The target is 2-iminobutanoate/2-iminopropanoate deaminase, with the sequence: MSSIIRKIINTSKAPAAIGPYSQAVVVDRTMYVSGQLGMDPASGQLVEGGVQAQTKQALVNMGEILKEAGCGYDSVVKTTVLLADMNDFVSVNDVYKTFFSSSFPARAAYQVAALPRGGLVEIEAVAVLGPLTEVS

The starting binder is an antibody Fv, its heavy chain (HC) and light chain (LC) each numbered sequentially: VH: QVQLQESGPGLVKPSQTLSLTCSFSGFSGSDTNYAVGWIRQPSGKGLEWLAYIVNEERAYYNPSLKSRLTISKDTSKNQVSLKITSVTAADTAVYFCARIYDYTSDYWGQGTLVTVSS VL: DIQMTQSTSSLSASVGDRVTITCRASQRINNYLAWYQQKPGKAVKLLIYYASSLYSGVPSRFSGSGSGTDYTLTISSLQQEDFATYFCQQYLNLPFTFGQGTKLEIK

Predicted structure:
């Protein structure tokens, strides 16, 4: 019985994982993407423009990590959306829906006591690598 | 065991470029879970953060000094370099390099004194 | 830039004393506050991170507290090796900034 392969994903086009974590980990065909903040990888700071700008940047960061693993947003089957304030949920959805197609990921969304770096939103994901066939 | 050591010229003339090197061991220069940064301390004064680098594409600078600073990393040599252009007497300080993990400086070098004197 | 102020530049104490060093930020820093110890000729040491978390290998007589803009380093029973200069640092926003330092001297 061969060992299970674990691959660490690391791209300079998303915020560096400075600390005890990886941007993403792939085991077999399953990819676990760390929670993404609305942080500009070039400046190392949260983007200006409030929760919608942070949501866009978080999903752009996720996209770069997915691309490094050879996949995209259509490979994402689960997201978790962490909010500083549930009153932002509709505003976050308005941006979120532009990144995912008609086959939306399963999702949890909830408010937390605080997010790292004072972020307004954090989004983590699970993706499945390889072509997905939609069935009805 | 993590160790960092600074090396520099000791004495630099005004208007020249100050070049510093940090050599480190106990962690790999290719490991992007760590950054290496530079902090300086003028005599009898507080500490001033200058820059840190994760890799060649991820360098961050103190905005007040950014036009004069260049940080670079040689991962094969486990070395980080800092250049400060157009130095003046205000750049006289002890220069430290440090490892950054979870955005705090958990291991420091012992520092190297650089004097800017005509 | 977030300014960090240590209102006391020098403090005299005896071995066994309880010592408190304060640090104030110019704006809220969400507990992104570290404490460092500096001795002449030696590498600076990280003591406390995230306002109150003790760094590995640091003696338990050191503790940190505070929130918002006001933070405190406490040494519960001062030892001979604790005479040093202590700096706070915020690491919420770039540029990361330090307090001016508090020198702890033998009485």
């Amino acid at each position: 019985m061969s060992s299970i392969i674990r691959k660490i994903i690391n791209t300079s086009k998303a915020p560096a994982a400075i600390g005890p974590y990886s941007q993403a980990v792939v085991v077999d065909r399953t990819m676990y993407v760390s929670g993404q903040l609305g942080m500009d990888p070039a400046s190392g700071q949260l983007v200006e423009g409030g929760v919608q700008a942070q949501t866009k940047q978080a999903l752009v960061n996720m996209g770069e990590i997915l691309k490094e693993a050879g996949c995209g947003y259509d490979s994402v089957v689960k997201t978790t959306v962490l909010l500083a304030d549930m009153n932002d949920f509709v505003s976050v959805n308005d941006v979120y829906k532009t990144f995912f197609s008609s086959s939306f990921p399963a999702r949890a969304a909830y408010q937390v006591a605080a997010l790292p770096r004072g972020g307004l939103v954090e989004i983590e994901a699970v993706a499945v690598l390889g072509p997905l066939t939609e069935v009805s | 065991q993590v160790q960092l050591q600074e090396s520099g010229p000791g004495l630099v003339k005004p208007s020249q470029t100050l070049s510093l090197t940090c050599s480190f061991s106990g962690f790999s220069g290719s490991d992007t879970n760590y950054a290496v940064g530079w902090i300086r301390q003028p005599s009898g004064k507080g500490l001033e953060w200058l820059a840190y680098i994760v890799n060649e594409e991820r360098a961050y600078y103190n905005p007040s000094l950014k036009s004069r600073l260049t940080i670079s990393k040689d991962t094969s040599k486990n070395q980080v370099s800092l250049k400060i252009t157009s130095v003046t007497a205000a750049d006289t300080a002890v220069y430290f390099c440090a490892r950054i993990y979870d955005y705090t400086s958990d291991y420091w070098g012992q520092g190297t004194l650089v004097t800017v004197s005509s | 830039d977030i300014q960090m102020t240590q209102s006391t530049s020098s403090l005299s104490a005896s071995v066994g004393d309880r010592v408190t060093i304060t640090c104030r930020a110019s704006q809220r820093i969400n507990n992104y506050l570290a404490w460092y110890q500096q001795k002449p000729g030696k590498a600076v040491k990280l003591l406390i991170y995230y306002a109150s978390s003790l760094y590995s290998g640091v003696p338990s007589r050191f503790s940190g507290s505070g929130s918002g803009t006001d933070y405190t380093l406490t040494i519960s029973s001062l030892q001979q090796e604790d005479f040093a200069t202590y700096f706070c640092q915020q690491y919420l926003n770039l540029p990361f900034t330090f307090g001016q330092g508090t020198k702890l001297e033998i009485k």

All structures and binding outcomes described here are computational predictions, not experimental measurements.

The first round introduces LC F96D in CDR-L3. If this substitution is made, the binder is predicted to bind worse. LC Phe96 only grazes target Arg117, and the aspartate keeps no stable target contact despite its complementary charge. So marginal a contact hardly explains the loss, although the ring may support the neighbouring loops. The starting design remains the current lead.

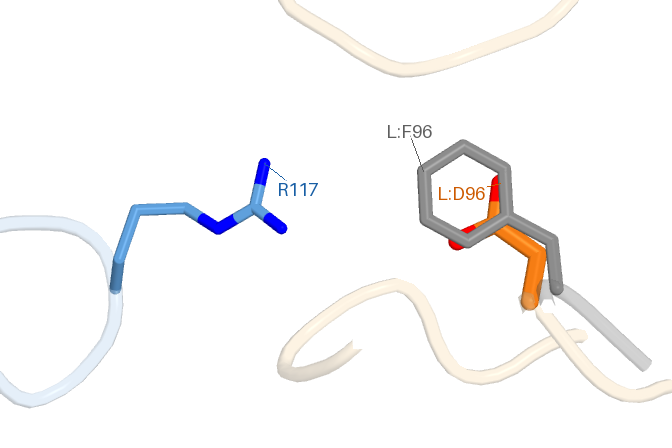
LC F96D beside target Arg117, with the old side chain in gray, the new one in orange and the target in blue. In every panel, a dashed line is a polar contact in that particular model; a bond that most other predictions lack is treated as absent in the text.

In the second round, HC T32Q/Y101V with LC L92E is predicted to weaken binding greatly. In the current lead, HC Thr32 hydrogen-bonds to target Asn10, HC Tyr101 rests against target Gly19 and Pro20, and LC Leu92 holds target Arg117 through packing and a backbone hydrogen bond. The variant cannot be placed reliably on the target, and no single substitution can be blamed.

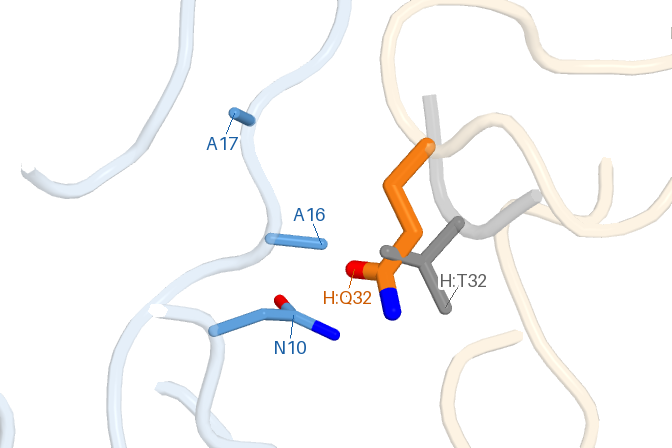
HC T32Q with target Asn10, Ala16 and Ala17.

The next variant, HC V54D in CDR-H2, is modelled as binding far less strongly than the current lead. The valine sits against target Ala16 and Ile18, whereas the aspartate yields no dependable binding geometry. Burying a charge against this nonpolar patch is probably costly.

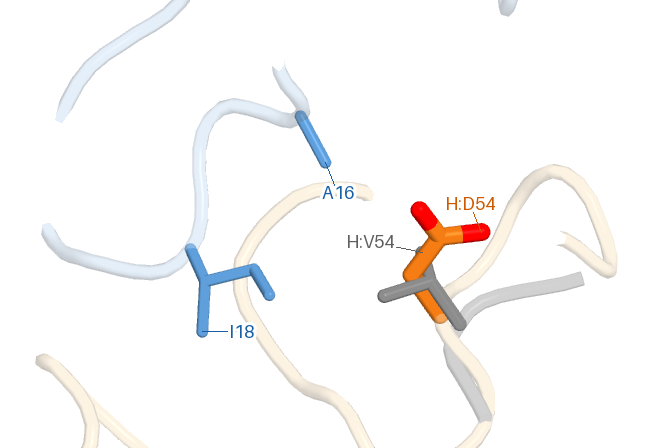
HC V54D with target Ala16 and Ile18.

For HC Y101A in CDR-H3, the prediction is a setback. The tyrosine ring covers target Gly19 and Pro20, while alanine merely brushes target Ile18. A methyl group appears too small to fill the space the ring leaves.

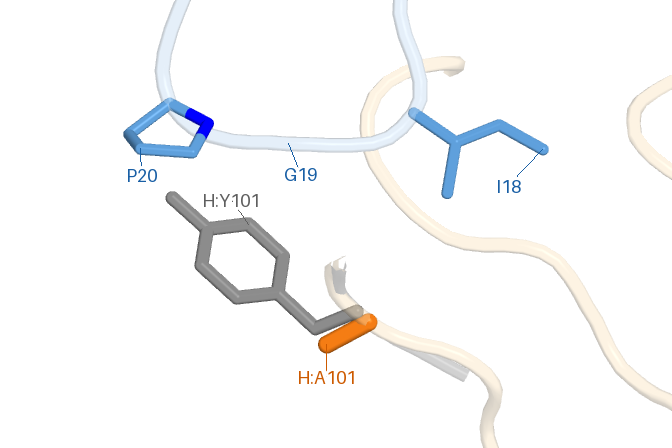
HC Y101A with target Ile18, Gly19 and Pro20.

If HC Y101F is made instead, the binder is expected to bind better. Phenylalanine preserves the packing against target Gly19 and Pro20, where exposed backbone and a proline ring suit a flat aromatic face. The unchanged contacts do not explain the gain, but the tyrosine hydroxyl may have been shedding water without finding a partner. This variant becomes the current lead.

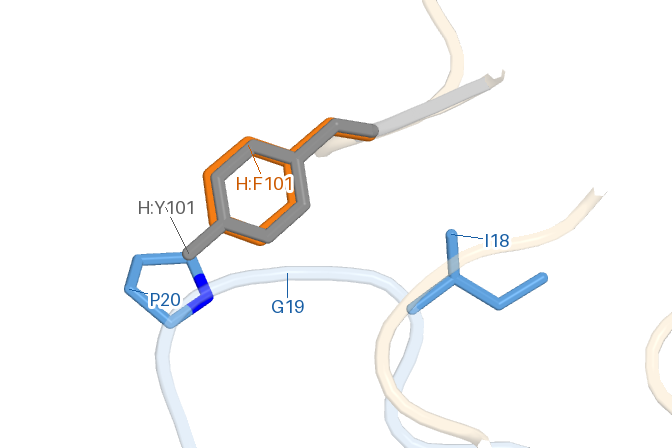
HC Y101F beside target Ile18, Gly19 and Pro20.

In the sixth round, HC F101N is predicted to weaken binding sharply. Packing against target Gly19 and Pro20 dwindles to a faint contact with the glycine, suggesting that a small polar amide cannot supply the surface of a ring. HC Phe101 is retained.

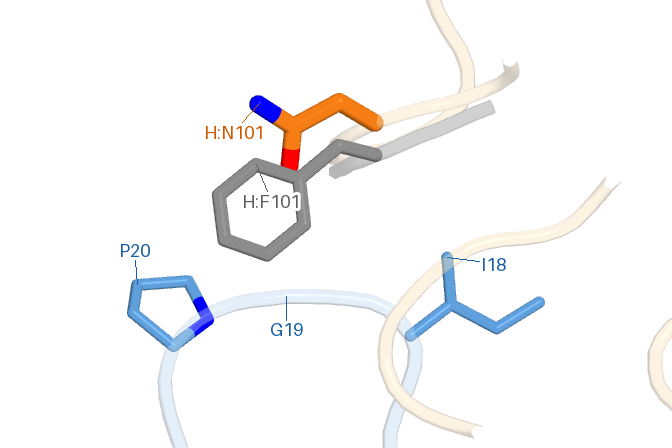
HC F101N with target Ile18, Gly19 and Pro20.

A variant at the adjacent position, HC D102Y, is computed to bind far less strongly than the current lead. The aspartate only skims target Ile18, Gly19 and Pro20, and with tyrosine no convincing complex emerges. The larger residue may not fit, or the aspartate may help shape CDR-H3; the contacts cannot distinguish these possibilities.

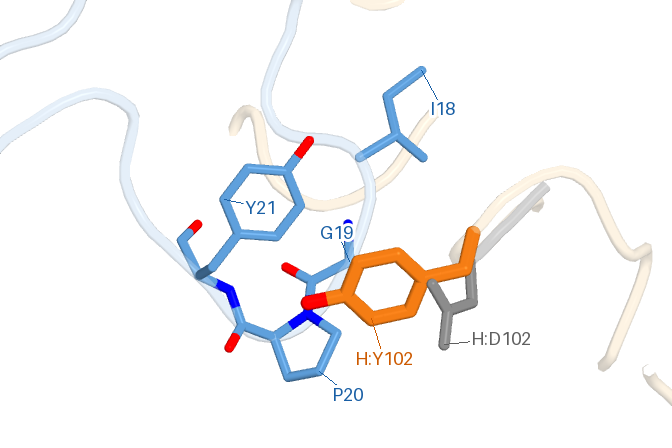
HC D102Y laid onto the earlier design's pose, with target Ile18, Gly19, Pro20 and Tyr21.

For LC L92Q in CDR-L3, the prediction is a roughly neutral change. Leucine lies against target Arg117 and hydrogen-bonds to it through its own backbone. Glutamine keeps the packing and bonds to the arginine's backbone instead, apparently an even exchange. The current lead keeps its leucine.

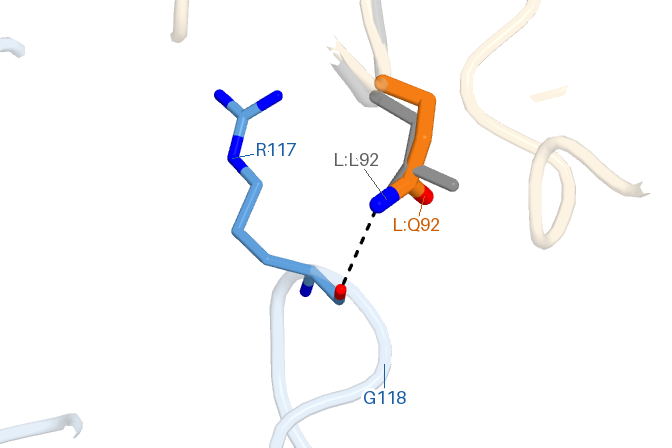
LC L92Q with target Arg117 and Gly118.

If HC Y103I is made in CDR-H3, binding is predicted to worsen. In the current lead, the tyrosine reaches both target Ile18 and target Arg117. Isoleucine retains only the former contact, and the backbone hydrogen bond from LC Tyr91 to the arginine also disappears. The longer aromatic side chain may help position that arginine against the LC.

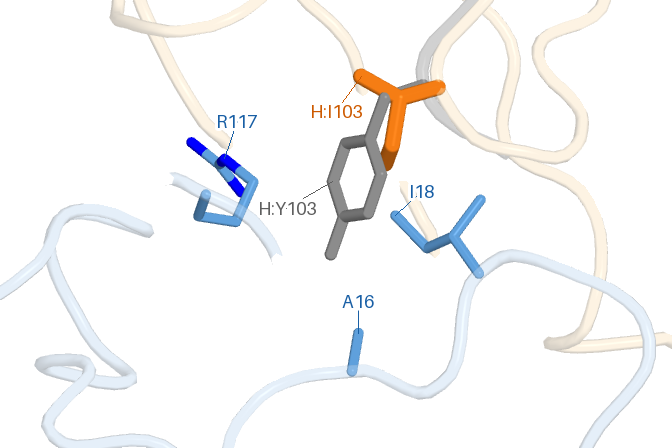
HC Y103I with target Ala16, Ile18 and Arg117.

In the tenth round, HC F101L is predicted to weaken binding severely. Phenylalanine lies over target Gly19 and Pro20, but the leucine variant has no trustworthy bound arrangement. Hydrophobicity alone therefore seems insufficient, with a branched side chain a poor replacement for a planar one.

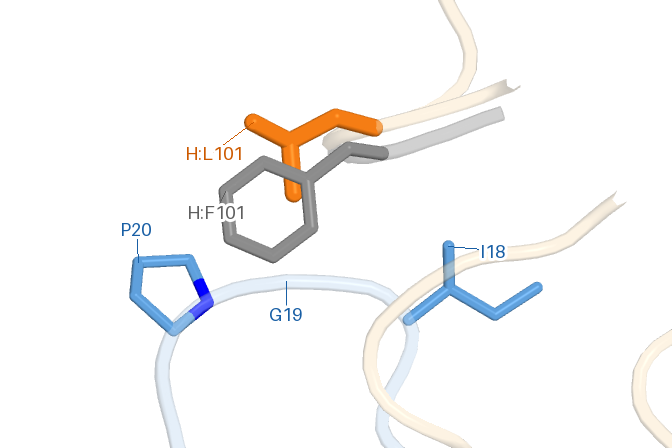
HC F101L beside target Ile18, Gly19 and Pro20.

The HC R58Q variant, altered in CDR-H2, is modelled as binding more strongly than the current lead. In that lead, the arginine hydrogen-bonds to target Asn10 and the backbone of target Thr11, and packs against target Ser12 and Ala16. Glutamine keeps the serine packing and bonds to the backbone of target Ser12 and Ala14, as arginine did in the starting design. A shorter, neutral side chain may make these bonds at a lower cost in flexibility and desolvation. The substitution is carried forward alongside HC Y101F.

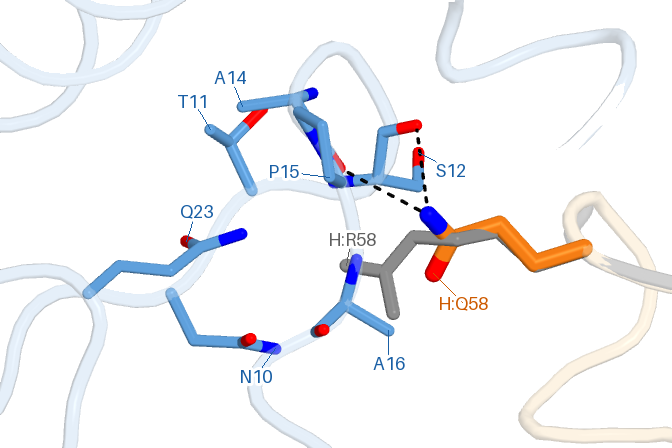
HC R58Q with target residues including Asn10, Thr11, Ser12, Ala14 and Ala16.

For HC S105F combined with LC N30L/Y91D, the prediction is an improvement. HC position 105 in CDR-H3 has no persistent target contact before or after. In CDR-L1, LC Asn30 grazes target Gly118, and the leucine also brushes target Arg117. In CDR-L3, LC Asp91 preserves the backbone hydrogen bond that tyrosine made to this arginine. A nearby negative charge could help, but the contacts change little and no substitution can be credited separately. All three enter the current lead.

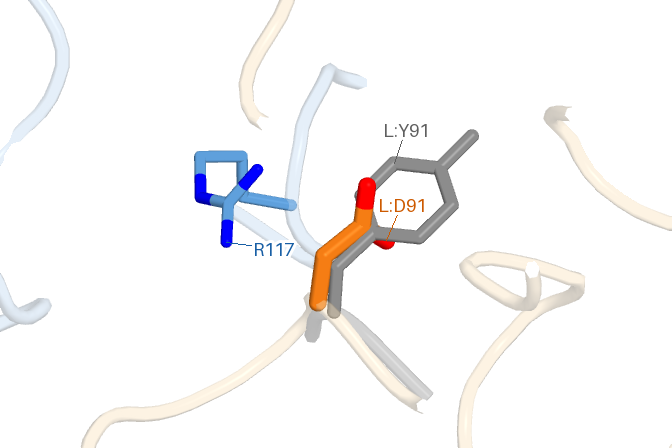
LC Y91D with target Arg117.

If HC F101H is made on this background, the binder is expected to bind worse. Histidine still covers target Gly19 and Pro20, and HC Tyr103 gains packing against target Arg117, so lost contacts are not the evident cause. The smaller, more polar ring may match this surface less well than phenylalanine.

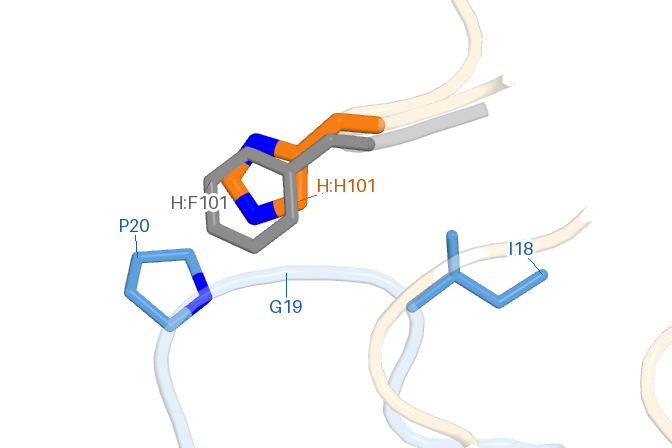
HC F101H with target Ile18, Gly19 and Pro20.

In the fourteenth round, HC E57G with LC Y32F/D91L is predicted to weaken binding. Glycine removes the hydrogen bond and packing between HC Glu57, in CDR-H2, and target Ser12. In CDR-L1, LC Tyr32 packs against target Arg117 and bonds to its backbone, whereas phenylalanine, lacking the hydroxyl, lies against target Pro116. LC Leu91 loses the aspartate's backbone bond to the arginine.

Elsewhere, HC Gln58 loses its bond to target Ser12, and HC Tyr103 shifts from target Ile18 to Arg117. HC Asp102 gains a backbone bond with target Ile18 and packing against target Pro20. These gains apparently fail to offset the losses, although the individual substitutions cannot be disentangled. None is kept.

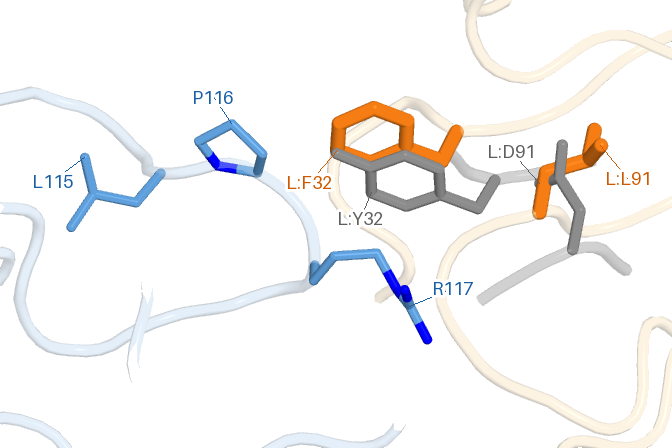
LC Y32F/D91L with target Leu115, Pro116 and Arg117.

The variant combining HC T32W/A35Y with LC L94K is computed to bind far less strongly than the current lead. In CDR-H1, HC Trp32 packs against target Asn10 and Thr11 but loses the threonine's hydrogen bond to the asparagine, while HC Tyr35 presses on target Ile18, which alanine scarcely reached. In CDR-L3, LC Lys94 keeps the backbone bond to target Gln45 but trades the leucine's packing there for a bond to the backbone of target Gly44.

HC Tyr103 gains contact with target Arg117, yet HC Asn33 loses its backbone-to-backbone bond with target Gly19, and HC Val54 loses its packing against target Ile18. The added bulk may displace this target loop, though no substitution is tested alone. The current lead stands.

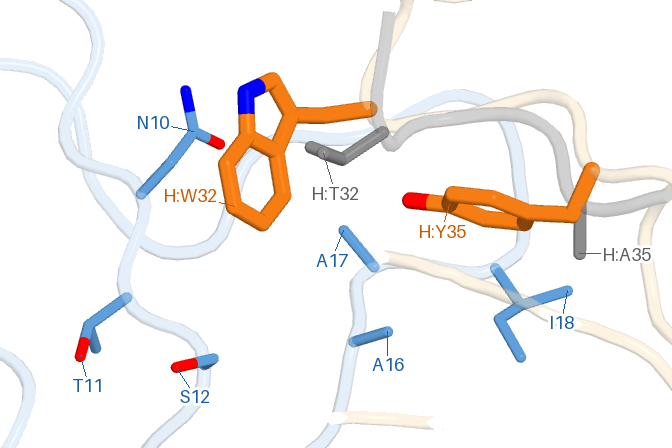
HC T32W/A35Y with target residues including Asn10, Thr11 and Ile18.

For HC Q58Y, the prediction is a setback. Tyrosine keeps the glutamine's contacts with target Ser12 and adds packing against target Pro41, but forfeits the hydrogen bond to the backbone of target Ala14. A flexible polar side chain seems better able to engage both backbone sites, and the glutamine stays.

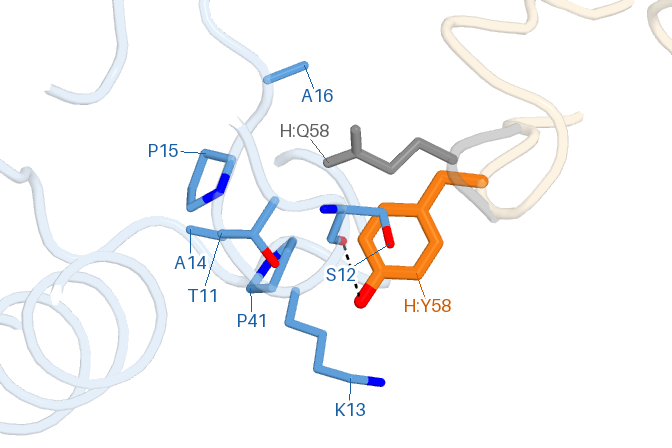
HC Q58Y with target residues including Ser12, Ala14 and Pro41.

The best design overall is that of the twelfth round, carrying HC R58Q/Y101F/S105F and LC N30L/Y91D. It is predicted to bind far better than the starting design, with a confidently modelled interface. Its sequence is: VH: QVQLQESGPGLVKPSQTLSLTCSFSGFSGSDTNYAVGWIRQPSGKGLEWLAYIVNEEQAYYNPSLKSRLTISKDTSKNQVSLKITSVTAADTAVYFCARIFDYTFDYWGQGTLVTVSS VL: DIQMTQSTSSLSASVGDRVTITCRASQRILNYLAWYQQKPGKAVKLLIYYASSLYSGVPSRFSGSGSGTDYTLTISSLQQEDFATYFCQQDLNLPFTFGQGTKLEIK

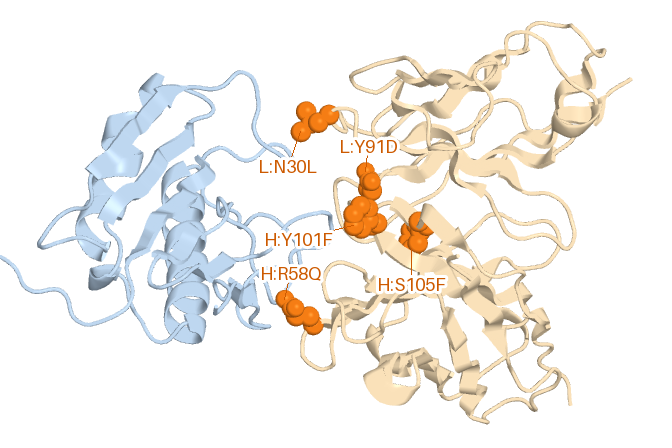
The whole final complex, with the target in pale blue, the binder in pale orange and the side chains that differ from the start as orange spheres.

The predictions favor a binder that meets the target loop from Asn10 to Tyr21 with closely fitted nonpolar groups: phenylalanine at HC 101 over target Gly19 and Pro20, valine at HC 54 against target Ala16 and Ile18, and tyrosine at HC 103 against the same isoleucine. Around these, HC Thr32 and Glu57 bond to target Asn10 and Ser12, and the amides of HC Asn33 and Gln58 engage the loop's backbone. HC Tyr60 and LC Leu94 contact the target loop from Pro41 to Gln45, while LC Tyr32, Asp91 and Leu92 hold target Arg117, with glutamine tolerated at LC 92.

The predictions disfavor small, aliphatic or more polar replacements for HC Phe101, aspartate at HC 54 or LC 96, isoleucine at HC 103, and tyrosine at HC 58 or 102. Less directly, the combined substitutions argue against crowding CDR-H1 or removing the hydrogen bonds to target Ser12 and Arg117, even where new contacts form in exchange.